Biochemist: Our target is a VapC family toxin from a Prevotellaceae type II toxin-antitoxin system: MNYLLDTNICVYFMRGKRNVAAKISEIGQEHFFISEMTLGELLYGAQCSDRPSENIRAVHVFCQYVTILPMANIWNEFAVQKAFLRKKGQLIEDADIIIGTTAIINNMVMVTENVKHIGRLNGIVVVNWMEK

The starting antibody Fv is: VH: QVQLQESGPGLVKPSETLSLTCTVSGFSMILQYFHWVRQAPGKGLEWLGVISFLGYTEYNTPFTSRLTISVDTSKNQFSLKLSSVTAADTAVYYCARQAESYFDHWGQGTLVTVSS VL: EIVLTQSPDFQSVTPKEKVTITCRASQSIGTDLHWYQQKPDQSPKLLIKHASTLVSGIPSRFSGSGSGTDFTLTINSLEAEDAATYYCQQYDGDLWTFGQGTKLEIK

The predicted pose of the binder on its target:
Amino acid sequence: MNYLLDTNICVYFMRGKRNVAAKISEIGQEHFFISEMTLGELLYGAQCSDRPSENIRAVHVFCQYVTILPMANIWNEFAVQKAFLRKKGQLIEDADIIIGTTAIINNMVMVTENVKHIGRLNGIVVVNWMEK
Amino acid sequence: QVQLQESGPGLVKPSETLSLTCTVSGFSMILQYFHWVRQAPGKGLEWLGVISFLGYTEYNTPFTSRLTISVDTSKNQFSLKLSSVTAADTAVYYCARQAESYFDHWGQGTLVTVSS
Amino acid sequence: EIVLTQSPDFQSVTPKEKVTITCRASQSIGTDLHWYQQKPDQSPKLLIKHASTLVSGIPSRFSGSGSGTDFTLTINSLEAEDAATYYCQQYDGDLWTFGQGTKLEIK
């Protein structure tokens, strides 16, 4: 089973929170993926931190432990998903649509705490590792 | 067998930088999180900060301007530098490994005295 | 910041007695409260994790209980080797904090 990690899950892993490191070790790191959008969000967060140079380096080291999926091939499906949500009056942030679409196209389970909003995407499979 | 061992000078002059190294053995540092905790003589335990195997750091609030923690997974080491020390920084310094939300292994500790 | 307050600060105890130490958190922390033993001139040793789970290799006379804000460490039949300082500790995802410690001495 392959998993696409939401940006917040990556932050938990980097900070040693919520036993995310234990989940990754148990399942095997070859099964974990992130969107290029998540990479951008992690780098932005690092730039905003008290120690930008250290935290940017940490993001780059983190990228050695996951596979980064491109955004170039998602745009037709992104448009379909966004139009679907708009017709239902249930739009979510564009970044969340981009990341969720990446999971859908690649047949992955998306790991997120934002099950309510991400779950609005058509055909997405989500799991929340923070719930028991 | 999991081991952590602190090393470094036991005496540091006021206003200088305290520098310590923790060497780990018996396990890989990959996917691990490492802490520094100190204890002034006759006092309680004080958390200083954490570094992940990725180099991500967090520091306890009083130390954010003076403390730097670094990691080198290829040498099985992580380190502490505390700048501008005073007598209040005299303590036993421990390195520790995180498991979940607690510390499952500790080094033996090293006393650092700040004195002229 | 979550503050952990232990009680008592110090207790002189007789062997084979039951000893109870409390830890109170300034906010609810569920069961994410851990206990350590520190003997003189030694590093801390984990005794109990998640309020009540005894760590492998720790004698069964040690037990822990509590949730939310009020936690208890119990030694059901004190032995001389249990003379030490005991600390509670929590991590809520922000800061790692310890209680101030409870020192047990043998009469």
């Amino acid at each position: 089973m392959n998993y696409l990690l939401d940006t917040n899950i990556c932050v938990y892993f980097m900070r040693g929170k919520r036993n995310v490191a234990a989940k990754i070790s148990e399942i095997g790191q070859e099964h974990f993926f992130i969107s290029e959008m998540t990479l951008g969000e992690l780098l932005y967060g690092a730039q905003c931190s008290d120690r930008p140079s250290e935290n940017i380096r940490a993001v780059h080291v983190f990228c050695q432990y996951v596979t980064i999926l491109p955004m170039a091939n998602i745009w037709n499906e992104f448009a379909v998903q966004k139009a679907f949500l708009r017709k239902k009056g249930q739009l979510i942030e564009d970044a969340d649509i981009i990341i969720g679409t990446t999971a859908i196209i690649n047949n992955m389970v998306m790991v997120t705490e934002n099950v309510k909003h991400i779950g609005r995407l058509n055909g997405i499979v989500v799991v929340n590792w923070m719930e028991k | 067998q999991v081991q952590l061992q602190e090393s470094g000078p036991g005496l540091v002059k006021p206003s200088e930088t305290l520098s310590l190294t923790c060497t780990v053995s018996g396990f890989s540092m990959i996917l691990q999180y490492f802490h520094w905790v100190r204890q002034a003589p006759g006092k309680g335990l004080e958390w200083l900060g954490v570094i992940s195997f990725l180099g991500y750091t967090e520091y306890n609030t009083p130390f954010t301007s003076r403390l730097t923690i670094s990691v080198d997974t290829s040498k099985n080491q992580f380190s502490l530098k505390l700048s501008s020390v005073t007598a209040a920084d005299t303590a036993v310094y421990y390195c520790a490994r995180q498991a979940e939300s607690y510390f499952d292994h500790w080094g033996q500790g090293t006393l650092v005295t700040v004195s002229s | 910041e979550i503050v952990l307050t232990q009680s008592p600060d110090f207790q002189s105890v007789t062997p084979k007695e039951k000893v109870t130490i409390t830890c109170r958190a300034s906010q609810s922390i569920g069961t994410d409260l851990h206990w350590y033993q520190q003997k003189p001139d030694q590093s801390p040793k984990l005794l109990i994790k998640h309020a009540s789970t005894l760590v492998s290799g720790i004698p069964s006379r040690f037990s822990g209980s509590g949730s939310g804000t009020d936690f208890t460490l119990t030694i059901n039949s004190l032995e001389a080797e249990d003379a030490a300082t005991y600390y509670c500790q929590q991590y809520d995802g922000d800061l790692w904090t310890f209680g101030q410690g409870t020192k047990l001495e043998i009469k």

Where do they meet?

Structural biologist: On a mostly helical surface. Numbering each chain sequentially, heavy CDRs H1 and H2 cover a hydrophobic patch formed by target Phe13, Met14, Val61, Phe62 and Tyr65. Polar contacts reach target Arg15, Gly16, Lys17, Arg51 and Glu54. All structures and outcomes here are computed predictions and may not reflect real binding.

Biochemist: Give me a verdict on light Y91G: tighter, looser or the same?

Structural biologist: Predicted to be far tighter. In CDR-L3, the tyrosine only grazes target Arg15, Gly16 and Lys17, whereas glycine makes a backbone hydrogen bond to that lysine. Removing the ring probably lets the main chain approach. This becomes the parent, the design that subsequent mutations build on and are compared with.

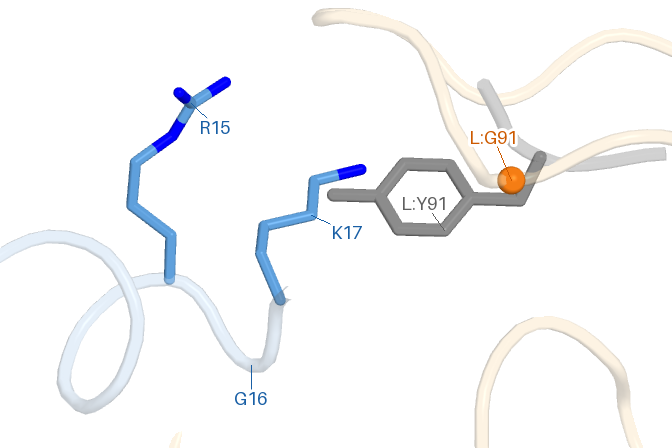
Light Y91G beside target Arg15, Gly16 and Lys17, with the old side chain gray, the new residue orange and the target blue. Each close-up shows one of several predicted models, with close polar atoms joined by dashes; the text counts only contacts that most of the models share.

Biochemist: Would dropping light W96E from the panel mean missing a better binder?

Structural biologist: No, predicted binding is about the same, so the parent stays. Glutamate turns tryptophan's glancing contact with target Lys17 into a salt bridge, while heavy Glu58 stops packing against target Arg15. The two effects may cancel.

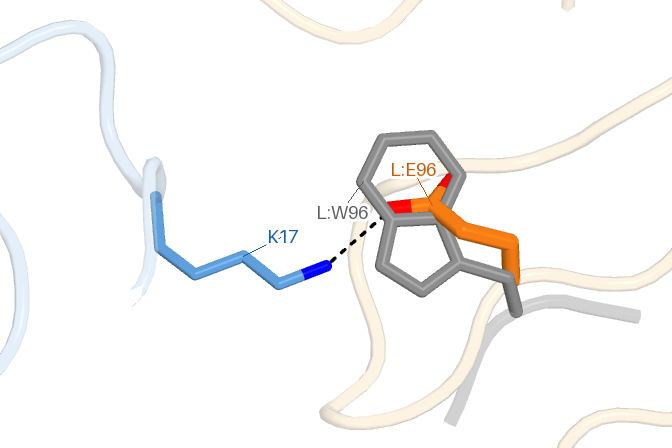
Light W96E beside target Lys17.

Biochemist: Is heavy Y56L an improvement over the parent?

Structural biologist: No, it's a predicted step backward. Leucine in this H2 position still lies against target Met14, Arg15, Asn55 and Ala58, and heavy Ile30 gains contact with target Tyr65. But heavy Leu54 loses its packing against target Phe13, heavy Glu58 its packing against target Arg15, and heavy Tyr59 its hydrogen bond to target Arg51. The ring may help position the whole loop.

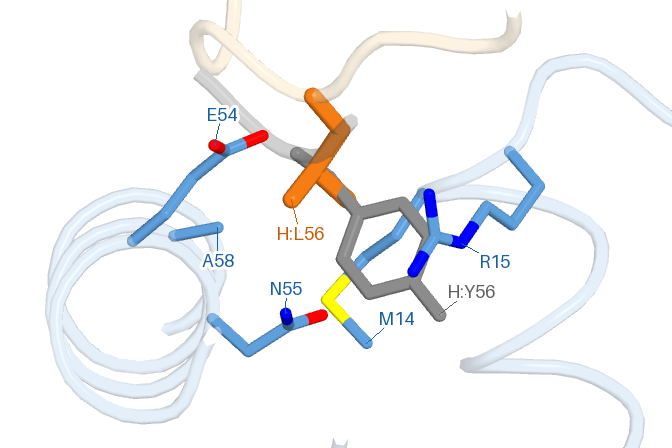
Heavy Y56L among target Met14, Arg15, Glu54, Asn55 and Ala58.

Biochemist: What's the verdict on heavy E100T?

Structural biologist: Looser, by prediction. This H3 glutamate rests against target Asn19, while threonine only skims target Gly16 and Asn19. A short side chain branched near the backbone may fit poorly here.

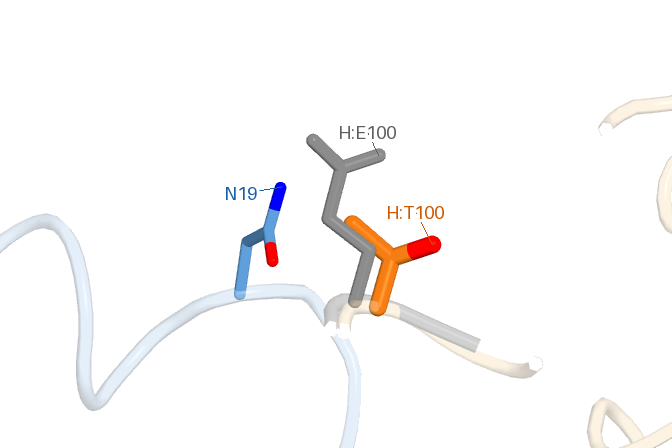
Heavy E100T beside target Asn19.

Biochemist: If I skip heavy Y59F/light D92P, do I miss a better binder?

Structural biologist: No, binding is expected to decline. Heavy Phe59 still leans on target Arg51 but lacks the hydroxyl to hydrogen-bond with it. Light Pro92 gives up the parent's salt bridge to target Arg18, and proline also restricts the backbone. This trial can't apportion the cost.

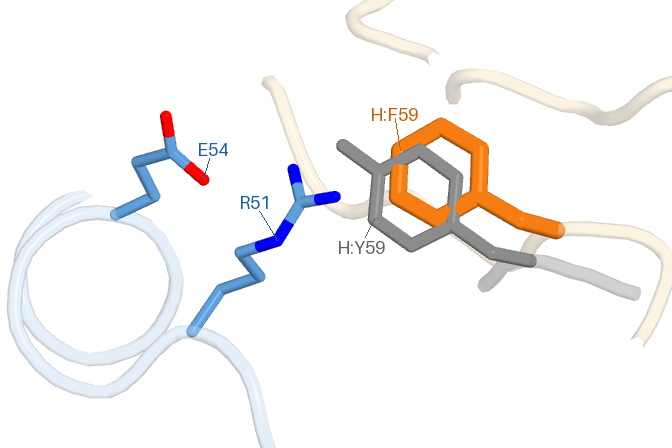
Heavy Y59F beside target Arg51 and Glu54.

Biochemist: Does heavy Y56T improve on the parent?

Structural biologist: No, modelled binding is weaker. Threonine hydrogen-bonds to the backbone of target Met14 but forfeits tyrosine's broad packing. Heavy Ile30 again reaches target Tyr65, yet heavy Glu58 no longer packs against target Arg15, and heavy Tyr59 and Thr64 lose their hydrogen bonds to target Arg51. Both smaller replacements unsettle their neighbors, suggesting that the ring acts as a support.

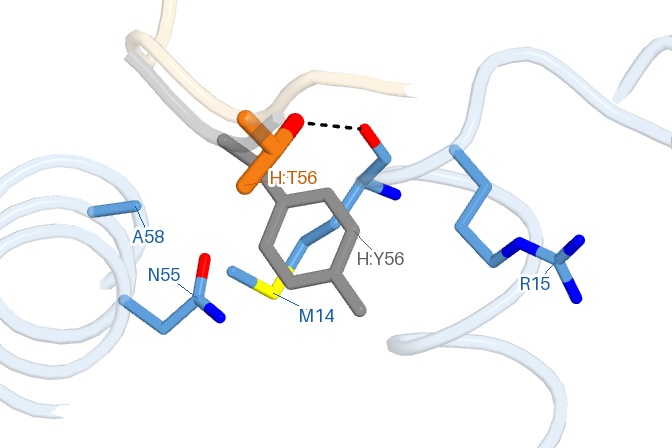
Heavy Y56T among target Met14, Arg15, Asn55 and Ala58.

Biochemist: Tighter, looser or the same for light W96S?

Structural biologist: About the same, as predicted binding goes, and the parent stays. Tryptophan only brushes target Lys17, and serine makes no lasting contact. With glutamate also making little difference, this position seems to contribute little.

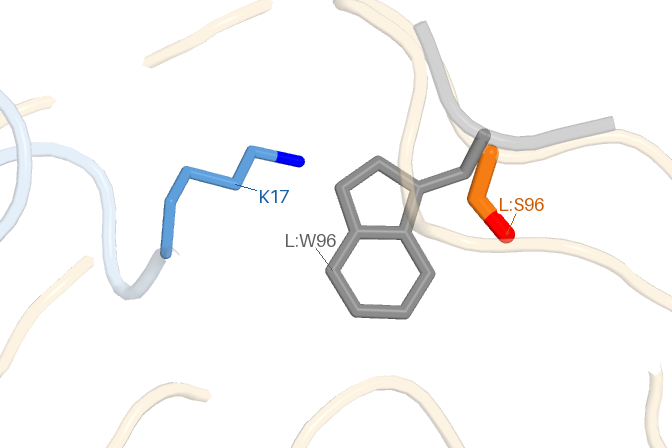
Light W96S beside target Lys17.

Biochemist: Would I lose a better binder by leaving out heavy Y59F/light G91Y?

Structural biologist: No, predicted binding falls sharply. The parent hydrogen-bonds to target Arg51 and Lys17 through these positions, but the variant can't be placed reliably, so its contacts are unknown. Restoring light Tyr91 reverses the earlier large gain, which plausibly explains much of the fall, though heavy Phe59 may contribute.

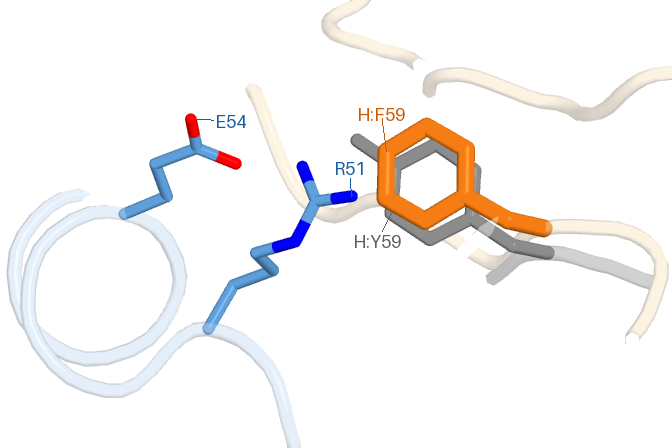
Heavy Y59F near target Arg51 and Glu54.

Biochemist: Is heavy Y33F an advance on the parent?

Structural biologist: No, it's a large predicted step backward. The H1 ring still sits against target Arg15, Gly16 and Ala21, but the hydrogen bond to the backbone of target Phe13 disappears. Since only the hydroxyl is removed, that bond looks like an anchor. Covering a backbone polar group without giving it a partner is generally costly.

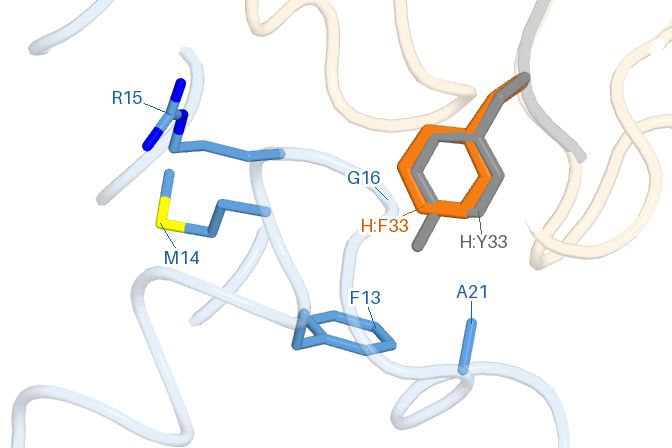
Heavy Y33F with target Phe13, Met14, Arg15, Gly16 and Ala21.

Biochemist: Your verdict on heavy Y33G/light G93D?

Structural biologist: Far looser in the prediction, with no dependable bound structure to inspect. Heavy Gly33 has neither the ring nor the hydroxyl. Light Gly93 makes a backbone hydrogen bond to target Lys17 in the parent, which aspartate might disturb. Losing the tyrosine could be enough, so the aspartate's effect remains unknown.

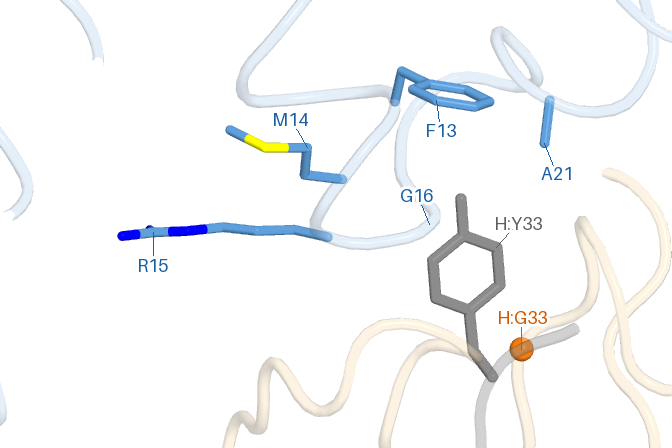
Heavy Y33G with target Phe13, Met14, Arg15, Gly16 and Ala21.

Biochemist: Suppose I drop heavy L31Y/light D92A. Am I missing a better binder?

Structural biologist: Yes, keep it; it's predicted to bind better, and both mutations enter the parent. Heavy Leu31 touches target Phe13 and Ser25. Tyrosine retains those contacts, extends to target Ile24 and Tyr65, and hydrogen-bonds to target Gln29. Heavy Ile30 also meets target Tyr65. Light Ala92 loses the salt bridge to target Arg18 and only grazes target Lys17. The wider aromatic contact may drive the gain, but neither mutation appears alone.

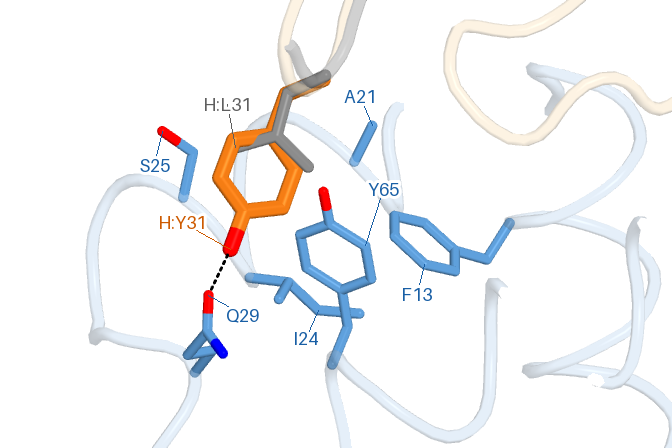
Heavy L31Y among target Phe13, Ala21, Ile24, Ser25, Gln29 and Tyr65.

Biochemist: Is heavy E100N an improvement over this parent?

Structural biologist: No, it's predicted to be on par and isn't carried forward. Glutamate's packing against target Asn19 gives way to faint contact with target Gly16 and Asn19. Threonine shows the same pattern yet fares worse, so the contacts don't explain the difference.

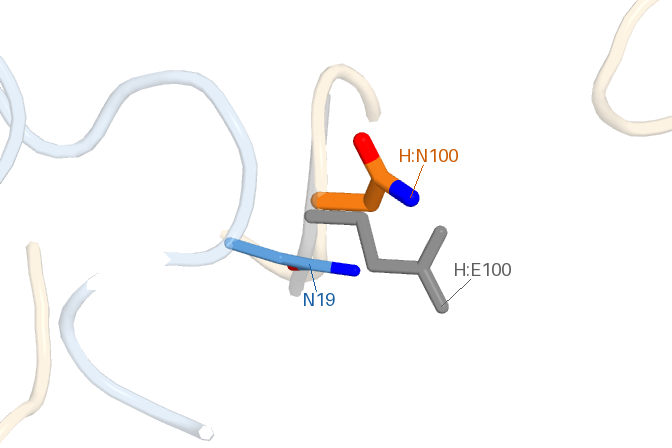
Heavy E100N beside target Asn19.

Biochemist: And heavy T57A: tighter, looser or the same?

Structural biologist: Predicted tighter, so it joins the parent. Threonine hydrogen-bonds to target Glu54, whereas alanine has no persistent contact, and heavy Tyr59 loses its own bond to that glutamate. Those losses don't account for a gain. Perhaps the bonds scarcely repay the cost of displacing water, but that is conjecture.

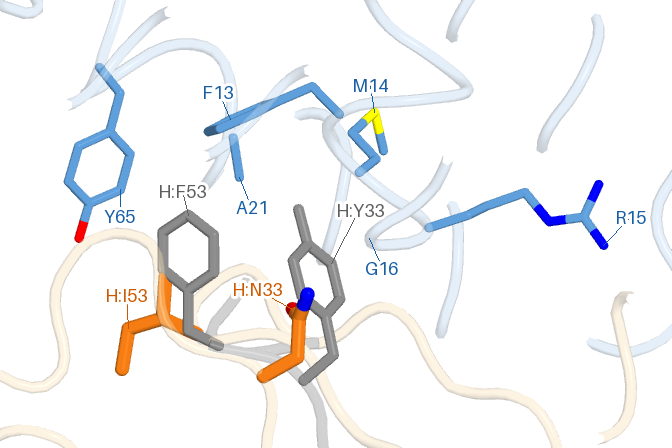
Heavy Y33N/F53I with target Phe13, Met14, Arg15, Gly16, Ala21 and Tyr65.

Biochemist: Hold on: heavy Y33N/F53I comes before that trial, on the parent that still has heavy Thr57. Would dropping it mean missing a better binder?

Structural biologist: No, predicted binding is far worse, and no reliable complex emerges. Asparagine is probably too short to replace heavy Tyr33's bond to the target backbone, and isoleucine removes the ring that meets target Phe13 and Tyr65. Their effects can't be separated. That parent therefore stays, and it is the one heavy T57A improves on.

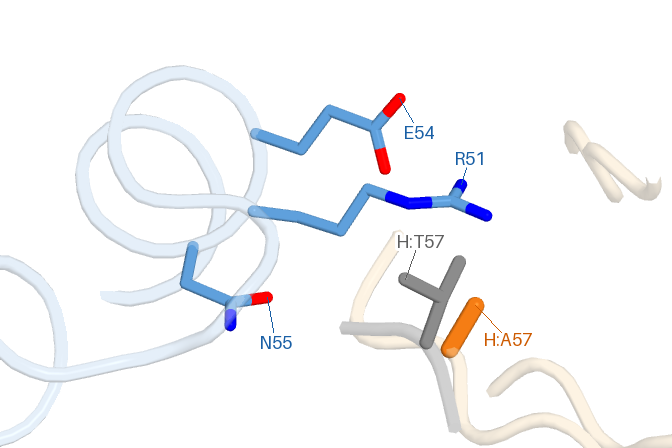
Heavy T57A near target Arg51, Glu54 and Asn55.

Biochemist: Which design ranks best overall?

Structural biologist: The one with heavy L31Y/T57A and light Y91G/D92A. It has a confidently modelled interface and is predicted to bind far better than the start: VH: QVQLQESGPGLVKPSETLSLTCTVSGFSMIYQYFHWVRQAPGKGLEWLGVISFLGYAEYNTPFTSRLTISVDTSKNQFSLKLSSVTAADTAVYYCARQAESYFDHWGQGTLVTVSS VL: EIVLTQSPDFQSVTPKEKVTITCRASQSIGTDLHWYQQKPDQSPKLLIKHASTLVSGIPSRFSGSGSGTDFTLTINSLEAEDAATYYCQQGAGDLWTFGQGTKLEIK

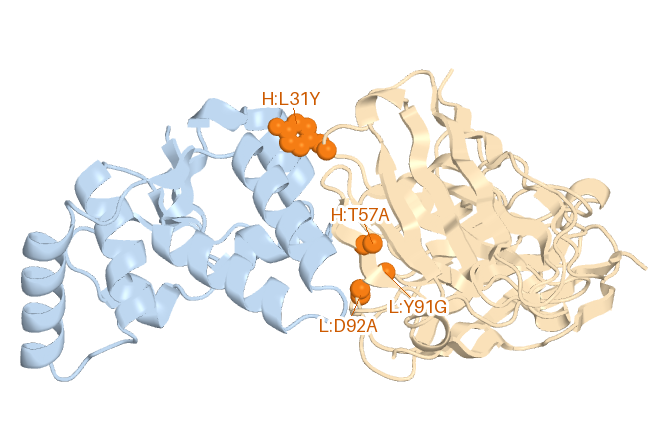
The final complex, with the target pale blue, the binder pale orange and side chains that differ from the start as orange spheres.

Biochemist: So what does this target want from a binder?

Structural biologist: The predictions favor aromatics around target Phe13 and Met14: heavy Tyr33 with its hydroxyl, heavy Tyr56 with its broad ring, and probably heavy Tyr31. Heavy Phe53 and Leu54 cover the hydrophobic patch, heavy Glu58 and light Asp94 pair with target Arg15, and heavy Tyr59 bonds to target Arg51, though their individual worth is unresolved. Near target Lys17, they favor backbone contact through light Gly91, alongside light Gly93. Alanine suits heavy position 57, and light position 96 is tolerant.

They argue against stripping heavy Tyr33's hydroxyl, shrinking heavy Tyr56, putting threonine at heavy position 100 or restoring light Tyr91. An extra salt bridge or hydrogen bond alone doesn't assure better predicted binding.